The target is the protein component of ribonuclease P from Betaproteobacteria.

Target sequence: MIVSSLTRLTNADDFSSVFILRKRFSGEFINIFRKPNQLEYNRFGLIVGKKINKKAVARNYMKRVIRDVLRQFDNSSKLDIIIQVKKNFHKKDYPLVKKDIHSFIKTHAK

Starting binder sequence: SRAALRRMYETLVSAKEDGFDVDFLLRILRLYNEKYPNSEAFRRAVRAAEGYVKADIDDPEALLREVRRILEEDRRRQ

Modelled complex:
Amino acid sequence: MIVSSLTRLTNADDFSSVFILRKRFSGEFINIFRKPNQLEYNRFGLIVGKKINKKAVARNYMKRVIRDVLRQFDNSSKLDIIIQVKKNFHKKDYPLVKKDIHSFIKTHAK
Amino acid sequence: SRAALRRMYETLVSAKEDGFDVDFLLRILRLYNEKYPNSEAFRRAVRAAEGYVKADIDDPEALLREVRRILEEDRRRQ
Repeated sequence: MIVSSLTRLTNADDFSSVFILRKRFSGEFINIFRKPNQLEYNRFGLIVGKKINKKAVARNYMKRVIRDVLRQFDNSSKLDIIIQVKKNFHKKDYPLVKKDIHSFIKTHAK
Repeated sequence: SRAALRRMYETLVSAKEDGFDVDFLLRILRLYNEKYPNSEAFRRAVRAAEGYVKADIDDPEALLREVRRILEEDRRRQ
């Protein structure tokens, strides 16, 4: 998992607490799991499994798309976030992946 | 510690229920092994998951049964 310009979620217990709380958002291409944190910024984990695409190049592309969209994201939410790709996507799907992530943002914003 | 082993197991169960594969379960196990490098239980669990990944066996339920067995054996040694 690589999020070069975003803060990464790398601690075992922090990963565990996101899943144990089981707060899930489900879009067409992604699931997002989140938990409030005690920090002044978001942390992210990006997950693309081999079941989605066996080619590492394609999985890295999907992570790069998600990072690009996340950089447009407001960091004031103070969340630990795991994003799971659940459906393969390509360049043509970018607007829909962006819609999934923006729908998540709308759910947290009032 | 035993609390960490329980937390790890619960995390794996939740990840399996959400459709994550054995590669992701291995990633969770490696994070715990990095945090607790002297734990035989975490080390054995990582080796079990590595076996599944190397053999291209994507069966999270089977892996979880083996991890549970490892944790139960660790508990009996206490």

All structures and binding outcomes here are computed predictions, and none was checked by experiment.

## Step 1: D18N/D21E

Binder D18, in the first helix, formed a salt bridge with target R24 and rested against target F33. D21, in the following loop, hydrogen-bonded to the backbone of target K50.

Predicted affinity was higher, and this became the template. N18 kept the F33 contact and hydrogen-bonded to target R24 and, through backbone, Q84. E21 lay along target G49, K50 and K51, bonding to the backbone of both lysines. Binder S14 and G19 also gained hydrogen bonds, while D23 lost its salt bridge. Glutamate's extra reach may have helped, though the substitutions were not separated.

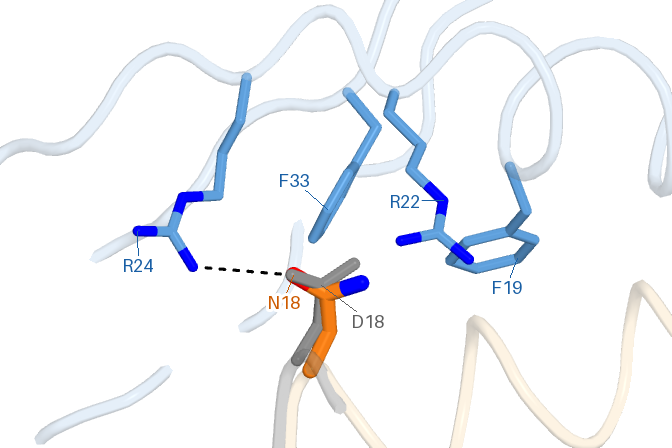
D18N near target F19, R22, R24 and F33, with the old side chain gray, the new one orange and target residues blue. Dashes in these pictures mark polar contacts in a single prediction; the text goes by what most predictions agree on, which may be fewer bonds.

## Step 2: F20Y/D23E

Binder F20 sat in the loop, nestled among target F19, F33, I47 and Q84. D23, in the second helix, only grazed target K50.

Predicted affinity fell sharply, and the variant could not be placed reliably on the target. Tyrosine's hydroxyl may be hard to accommodate in that largely nonpolar pocket, but there were no contacts to confirm this.

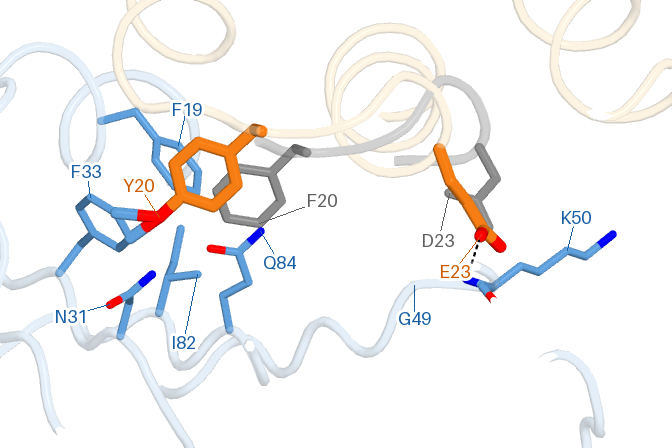
F20Y/D23E with target F19, F33, K50 and Q84.

## Step 3: N18K/L31Q

Binder N18 touched target R24, F33 and Q84, while L31, in the second helix, leaned on target A12 and F15.

The pair gave much lower predicted affinity and no trustworthy model of the complex. Either could be responsible: lysine would bring positive charge near target R24, and glutamine would put a polar group on a hydrophobic patch.

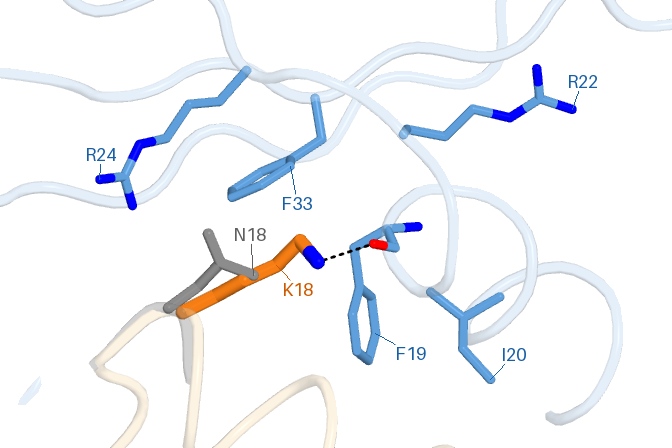
N18K with target F19, R22, R24 and F33.

## Step 4: S14I/A41V

Binder S14, in the first helix, hydrogen-bonded to the backbone of target F19. A41, in the third helix, had no lasting contact with the target.

Predicted affinity rose substantially, and both substitutions entered the template. I14 fitted against target F19, I20 and R22. Binder E10 and I28 picked up target I20 and F15 respectively, and D23 regained its salt bridge to target K50. Burying nonpolar surface at position 14 is the likeliest explanation, although V41, still off the interface, could have acted through the fold.

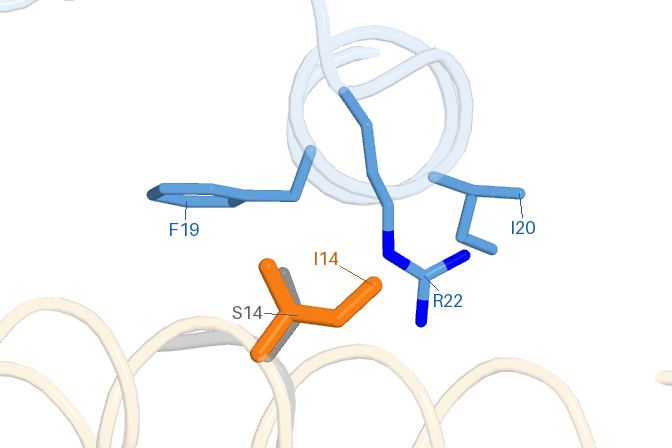
S14I with target F19, I20 and R22.

## Step 5: I14L/E21Q/Y36I

Binder I14 covered target F19, I20 and R22, and E21 held the backbone of target K50 and K51. Y36, in a loop, just brushed target D13.

This time predicted affinity was far lower. L14 missed target R22, Q21 kept only a contact with target K51, and I36 made no stable contact. Binder G19 lost its hydrogen bond and D23 its salt bridge. Even conservative swaps apparently loosened the fit around the loop.

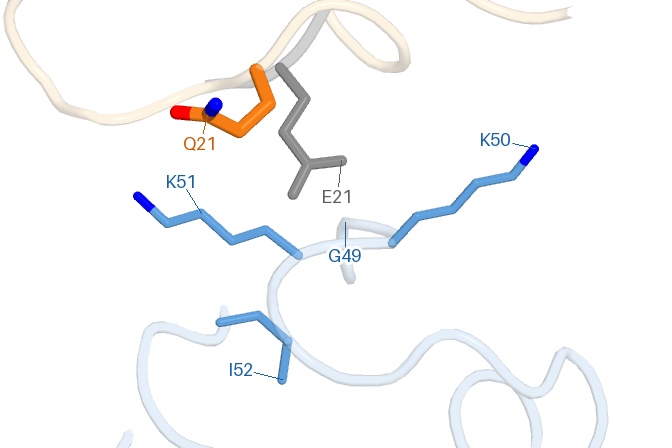
E21Q with target G49, K50, K51 and I52.

## Step 6: T11H/Y32W

Binder T11, in the first helix, and Y32, in the second, both hydrogen-bonded to target S16. T11 also touched target F19, and Y32 target A12.

A large drop in predicted affinity followed, with no dependable binding geometry. Both replacements were bulkier and lacked a hydroxyl, so crowding around target S16 is a plausible cause.

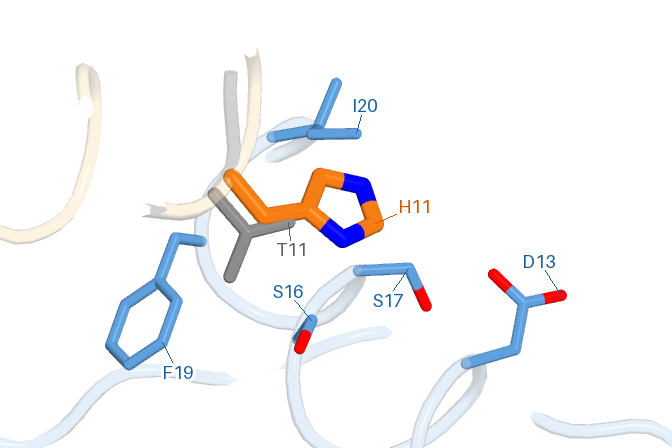
T11H with target D13, S16, F19 and I20.

## Step 7: F20R/E21A

Binder F20 filled the pocket lined by target F19, F33 and I47, and its neighbor E21 gripped the backbone at target K50 and K51.

Predicted affinity was much lower, and the binder's position was left uncertain. Arginine would put a charge into a greasy pocket, while alanine has no side-chain hydrogen bonds to offer, so both loop anchors probably suffered.

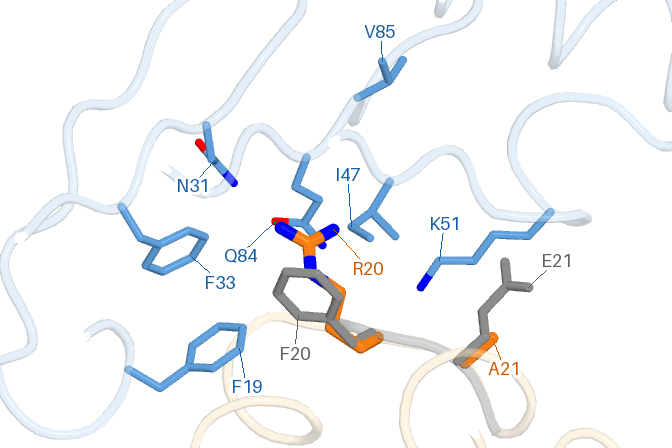
F20R/E21A overlaid on the template's pose, with target F19, F33, I47, K51 and Q84.

## Step 8: T11Y/F20I

Binder T11 sat against target S16 and F19, and F20 reached target F19, F33, I47 and Q84.

The result was a steep decline in predicted affinity. Y11 spread over target D13, S16, S17 and I20 without threonine's hydrogen bond. The binder's new I20 reached only target F19 and F33, and binder N18 lost its bond to target R24. An underfilled pocket and an oversized residue at 11 may both have contributed.

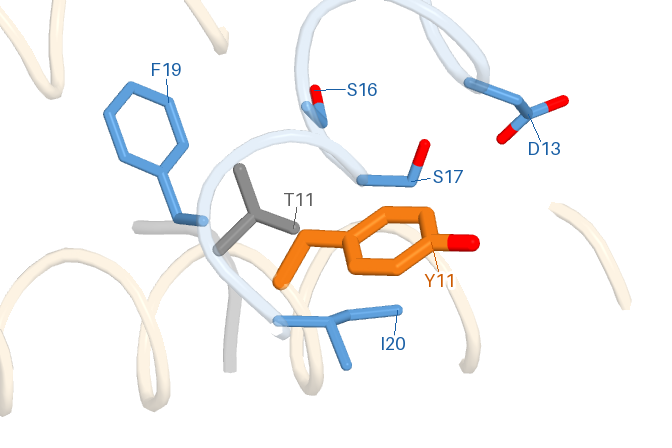
T11Y with target D13, S16, S17 and I20.

## Step 9: I14F/E21D

Binder I14 touched target F19, I20 and R22, while E21 ran along target G49 to K51.

Predicted affinity was lower. F14 traded target I20 for F33, and binder E10 also lost target I20. D21 retained only the hydrogen bond to target K50's backbone. Since aspartate has the same charge as glutamate, side-chain length seems to matter here, though F14 may share the blame.

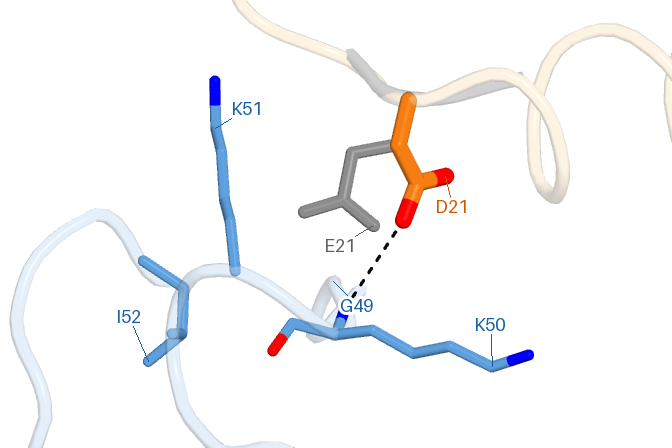
E21D with target G49, K50, K51 and I52.

## Step 10: I14Q/G19R/F24W

Binder I14 lay over target F19, I20 and R22, and loop residue G19 made a backbone hydrogen bond to target K51. F24, in the second helix, contacted target F15, F19 and I47.

Together these sent predicted affinity far lower. Q14 scarcely reached target F19, R19 had no persistent contact, and W24 kept target F15 and I47 but lost F19. Poorer coverage of target F19 probably hurt, and the loop may have needed glycine's backbone freedom.

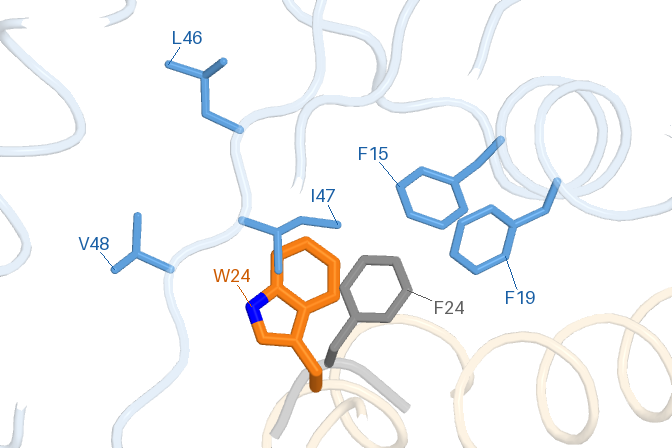
F24W with target F15, F19 and I47.

## Step 11: F20Y/L31I

Binder F20 occupied its pocket by target F33 and I47, and L31 rested on target T10, A12 and F15.

Predicted affinity dropped heavily, and no convincing complex emerged. F20Y had now given this result with two different partners, which cast suspicion on the hydroxyl without isolating it. Isoleucine's different branching at 31 could also have mattered.

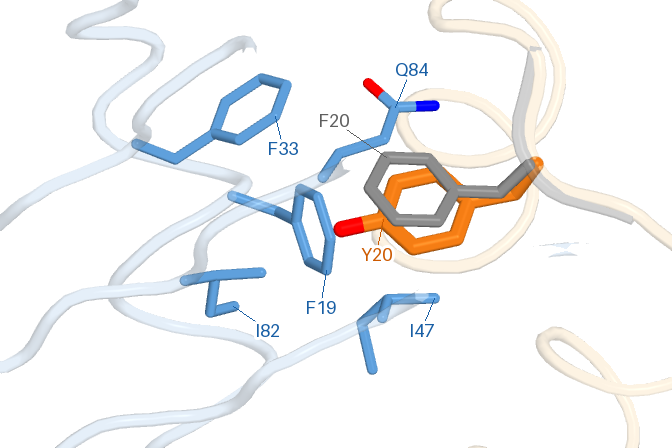
F20Y overlaid on the template's pose, with target F19, F33, I47 and Q84.

## Step 12: N18E/E21R/Y32F

Binder N18 hydrogen-bonded to target R24 and Q84, E21 to the backbone of target K50 and K51, and Y32 to target S16.

Predicted affinity came out much lower. E18 formed a salt bridge with target R24 but lost the Q84 bond, and F32 kept only target A12. R21 gave up the backbone bonds and placed its positive charge beside target K51. That repulsion, with the lost bonds, probably outweighed the new salt bridge.

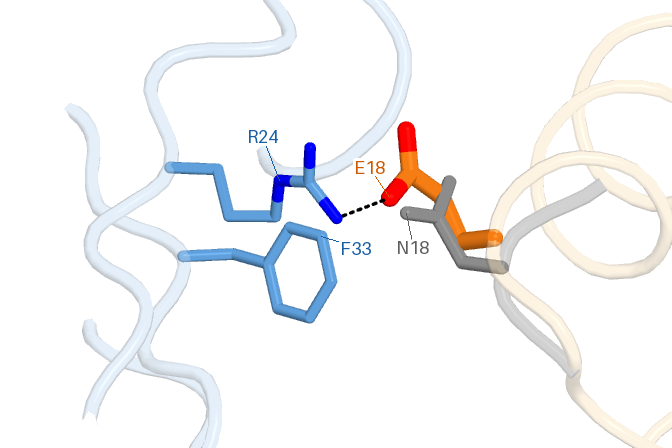
N18E with target R24 and F33.

## Step 13: E10F/D23E

Binder E10, in the first helix, lay against target I20, and D23 formed a salt bridge with target K50.

The variant had lower predicted affinity. E23 preserved the salt bridge, but F10 found no steady partner, and binder I28 lost target F15. The extra hydrophobic surface at 10 apparently had nothing to settle against.

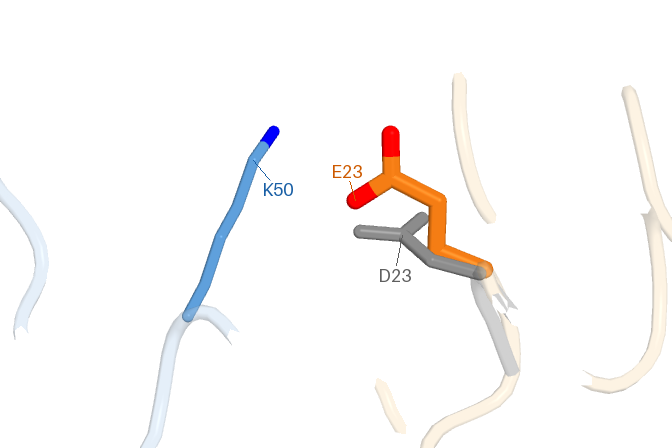
D23E with target K50.

## Step 14: R6E/R7L/R27F

In the binder's first helix, R6 had no regular target contact and R7 formed a salt bridge with target D13. R27, in the second helix, sat near the like-charged target R8.

Predicted affinity was higher, so all three joined the template. L7 settled onto target S16 and I20, F27 onto target F15, and binder L31 gained target N11. E6 stayed off the interface. New nonpolar contact and less positive charge facing a basic target may have more than repaid the lost salt bridge.

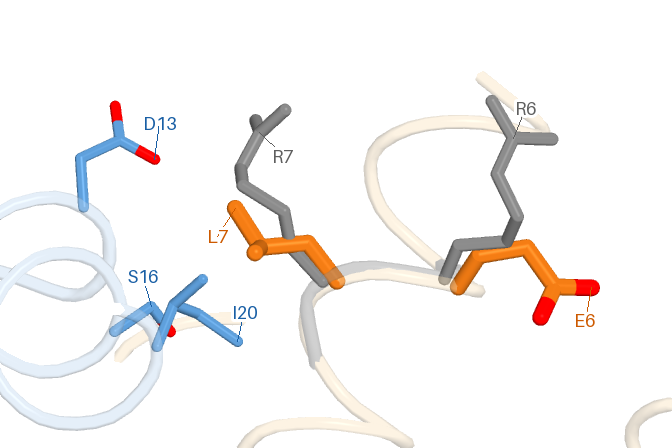
R7L and R6E with target D13, S16 and I20.

## Step 15: L7F/I14S

Binder L7 touched target S16 and I20, and I14 covered target F19, I20 and R22.

Predicted affinity fell a long way. F7 extended its contacts to target D13 and S17, but S14 only skimmed target F19 and I20, and binder T11 lost target F19. This mirrored step 4, supporting the inference that isoleucine at 14 mattered.

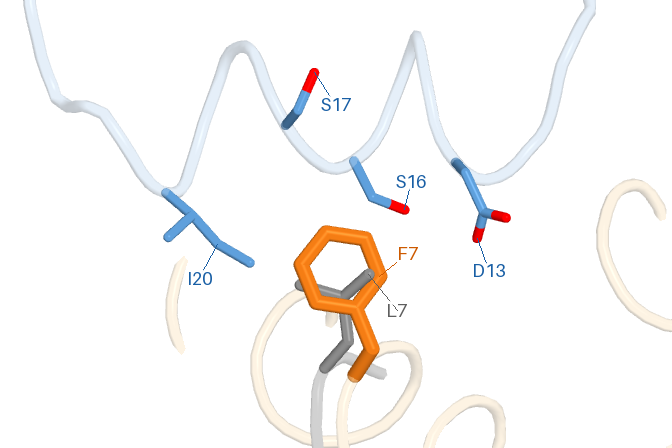
L7F with target D13, S16, S17 and I20.

## Step 16: D23E/Y32F

Binder D23 paired with target K50, while Y32 touched target A12 and hydrogen-bonded to target S16.

Predicted affinity was essentially unchanged, and the template was kept. E23 held the salt bridge and F32 the A12 contact, although binder positions 11 and 32 both lost their bonds to target S16. Those bonds seemed dispensable, and the losses in steps 2, 12 and 13 more likely came from the accompanying substitutions.

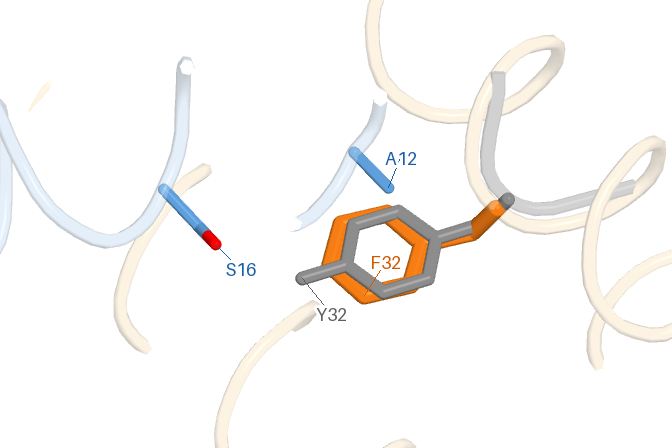
Y32F with target A12 and S16.

## Step 17: T11I/K35M

Binder T11 hydrogen-bonded to target S16 and touched target F19. K35, in the second helix, formed a salt bridge with target D13.

Here predicted affinity was far lower. I11 contacted target S16, F19 and I20 with no hydrogen bond, and M35 touched target D13 without pairing its charge. Binder D23 also lost its salt bridge. With R7 already gone, leaving target D13 unpaired may have been costly, as may the added bulk at 11.

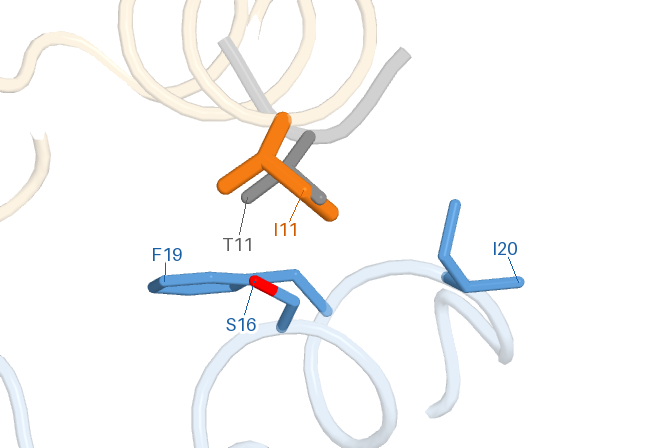
T11I with target S16, F19 and I20.

## Step 18: E10K/D23N/F24L

Binder E10 touched target I20 and, in this template, formed a salt bridge with target R22. D23 paired with target K50, and F24 contacted target F15, F19 and I47.

The combination lowered predicted affinity greatly. Both salt bridges disappeared, L24 touched only target I47 and G49, and binder F20 lost target F33. Weaker charge complementarity and a thinner aromatic cluster probably both played a part.

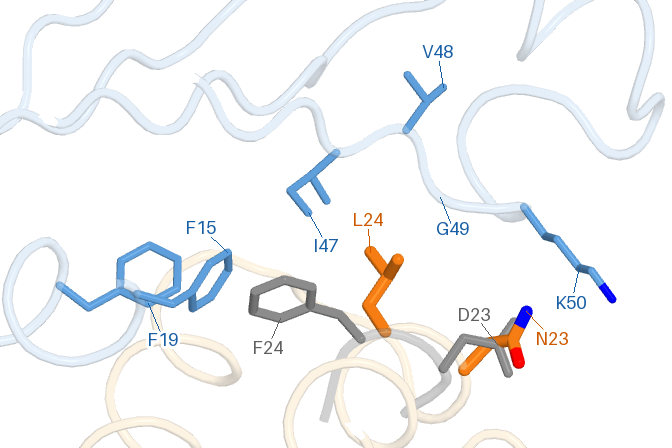
F24L and D23N with target F15, F19, I47, G49 and K50.

## Step 19: I14T/E21Q

Binder I14 rested on target F19, I20 and R22, and E21 bonded to the backbone of target K50 and K51.

Predicted affinity was much lower. T14 made only glancing contacts, suggesting that isoleucine's branching was not enough without its nonpolar bulk. As in step 5, Q21 lost the backbone bonds, perhaps because a neutral amide accepts hydrogen bonds less strongly than a carboxylate.

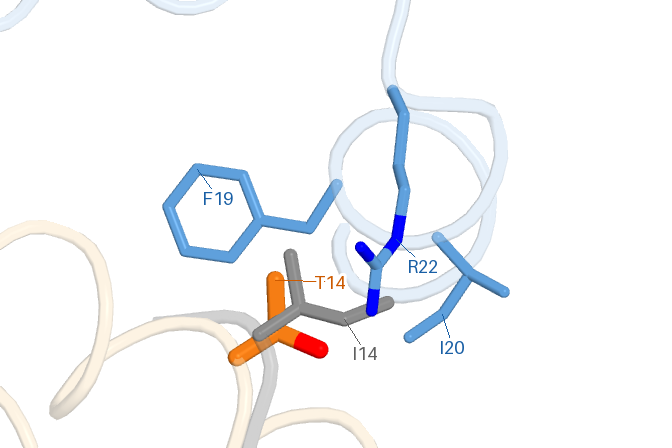
I14T with target F19, I20 and R22.

## What the target wants

The best design came from step 14. It carried R6E/R7L/S14I/D18N/D21E/R27F/A41V and had far higher predicted affinity than the starting binder.

Final binder sequence: SRAALELMYETLVIAKENGFEVDFLLFILRLYNEKYPNSEVFRRAVRAAEGYVKADIDDPEALLREVRRILEEDRRRQ

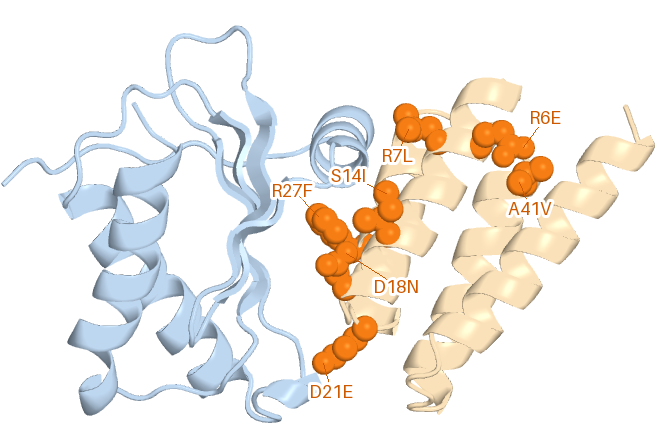
The final complex, with the target pale blue, the binder pale orange and side chains that differ from the start as orange spheres.

Because substitutions always came in groups, preferences at single positions are inferences. The predictions favor a closely fitted hydrophobic center over target F15, F19, I20, F33 and I47. On the binder, that means phenylalanine at 20 and 24 and isoleucine at 14, flanked by L7, F27, I28 and L31, with a small threonine at 11.

Around that center, they favor binder N18 beside target R24 and Q84, glycine at 19, and glutamate at 21 to reach the backbone of target K50 and K51. Charges are best matched: binder E10 and E17 opposite target R22, either acid at binder 23 opposite target K50, and binder K35 opposite target D13. Binder position 32 appears to accept tyrosine or phenylalanine.

The predictions argue against positive charge near the target's arginines and lysines, polar groups at binder 14 or 20, bulky rings at 11, and a shorter or neutral residue at 21. Extra hydrophobicity appears useful only where the side chain fits a nonpolar patch on the target.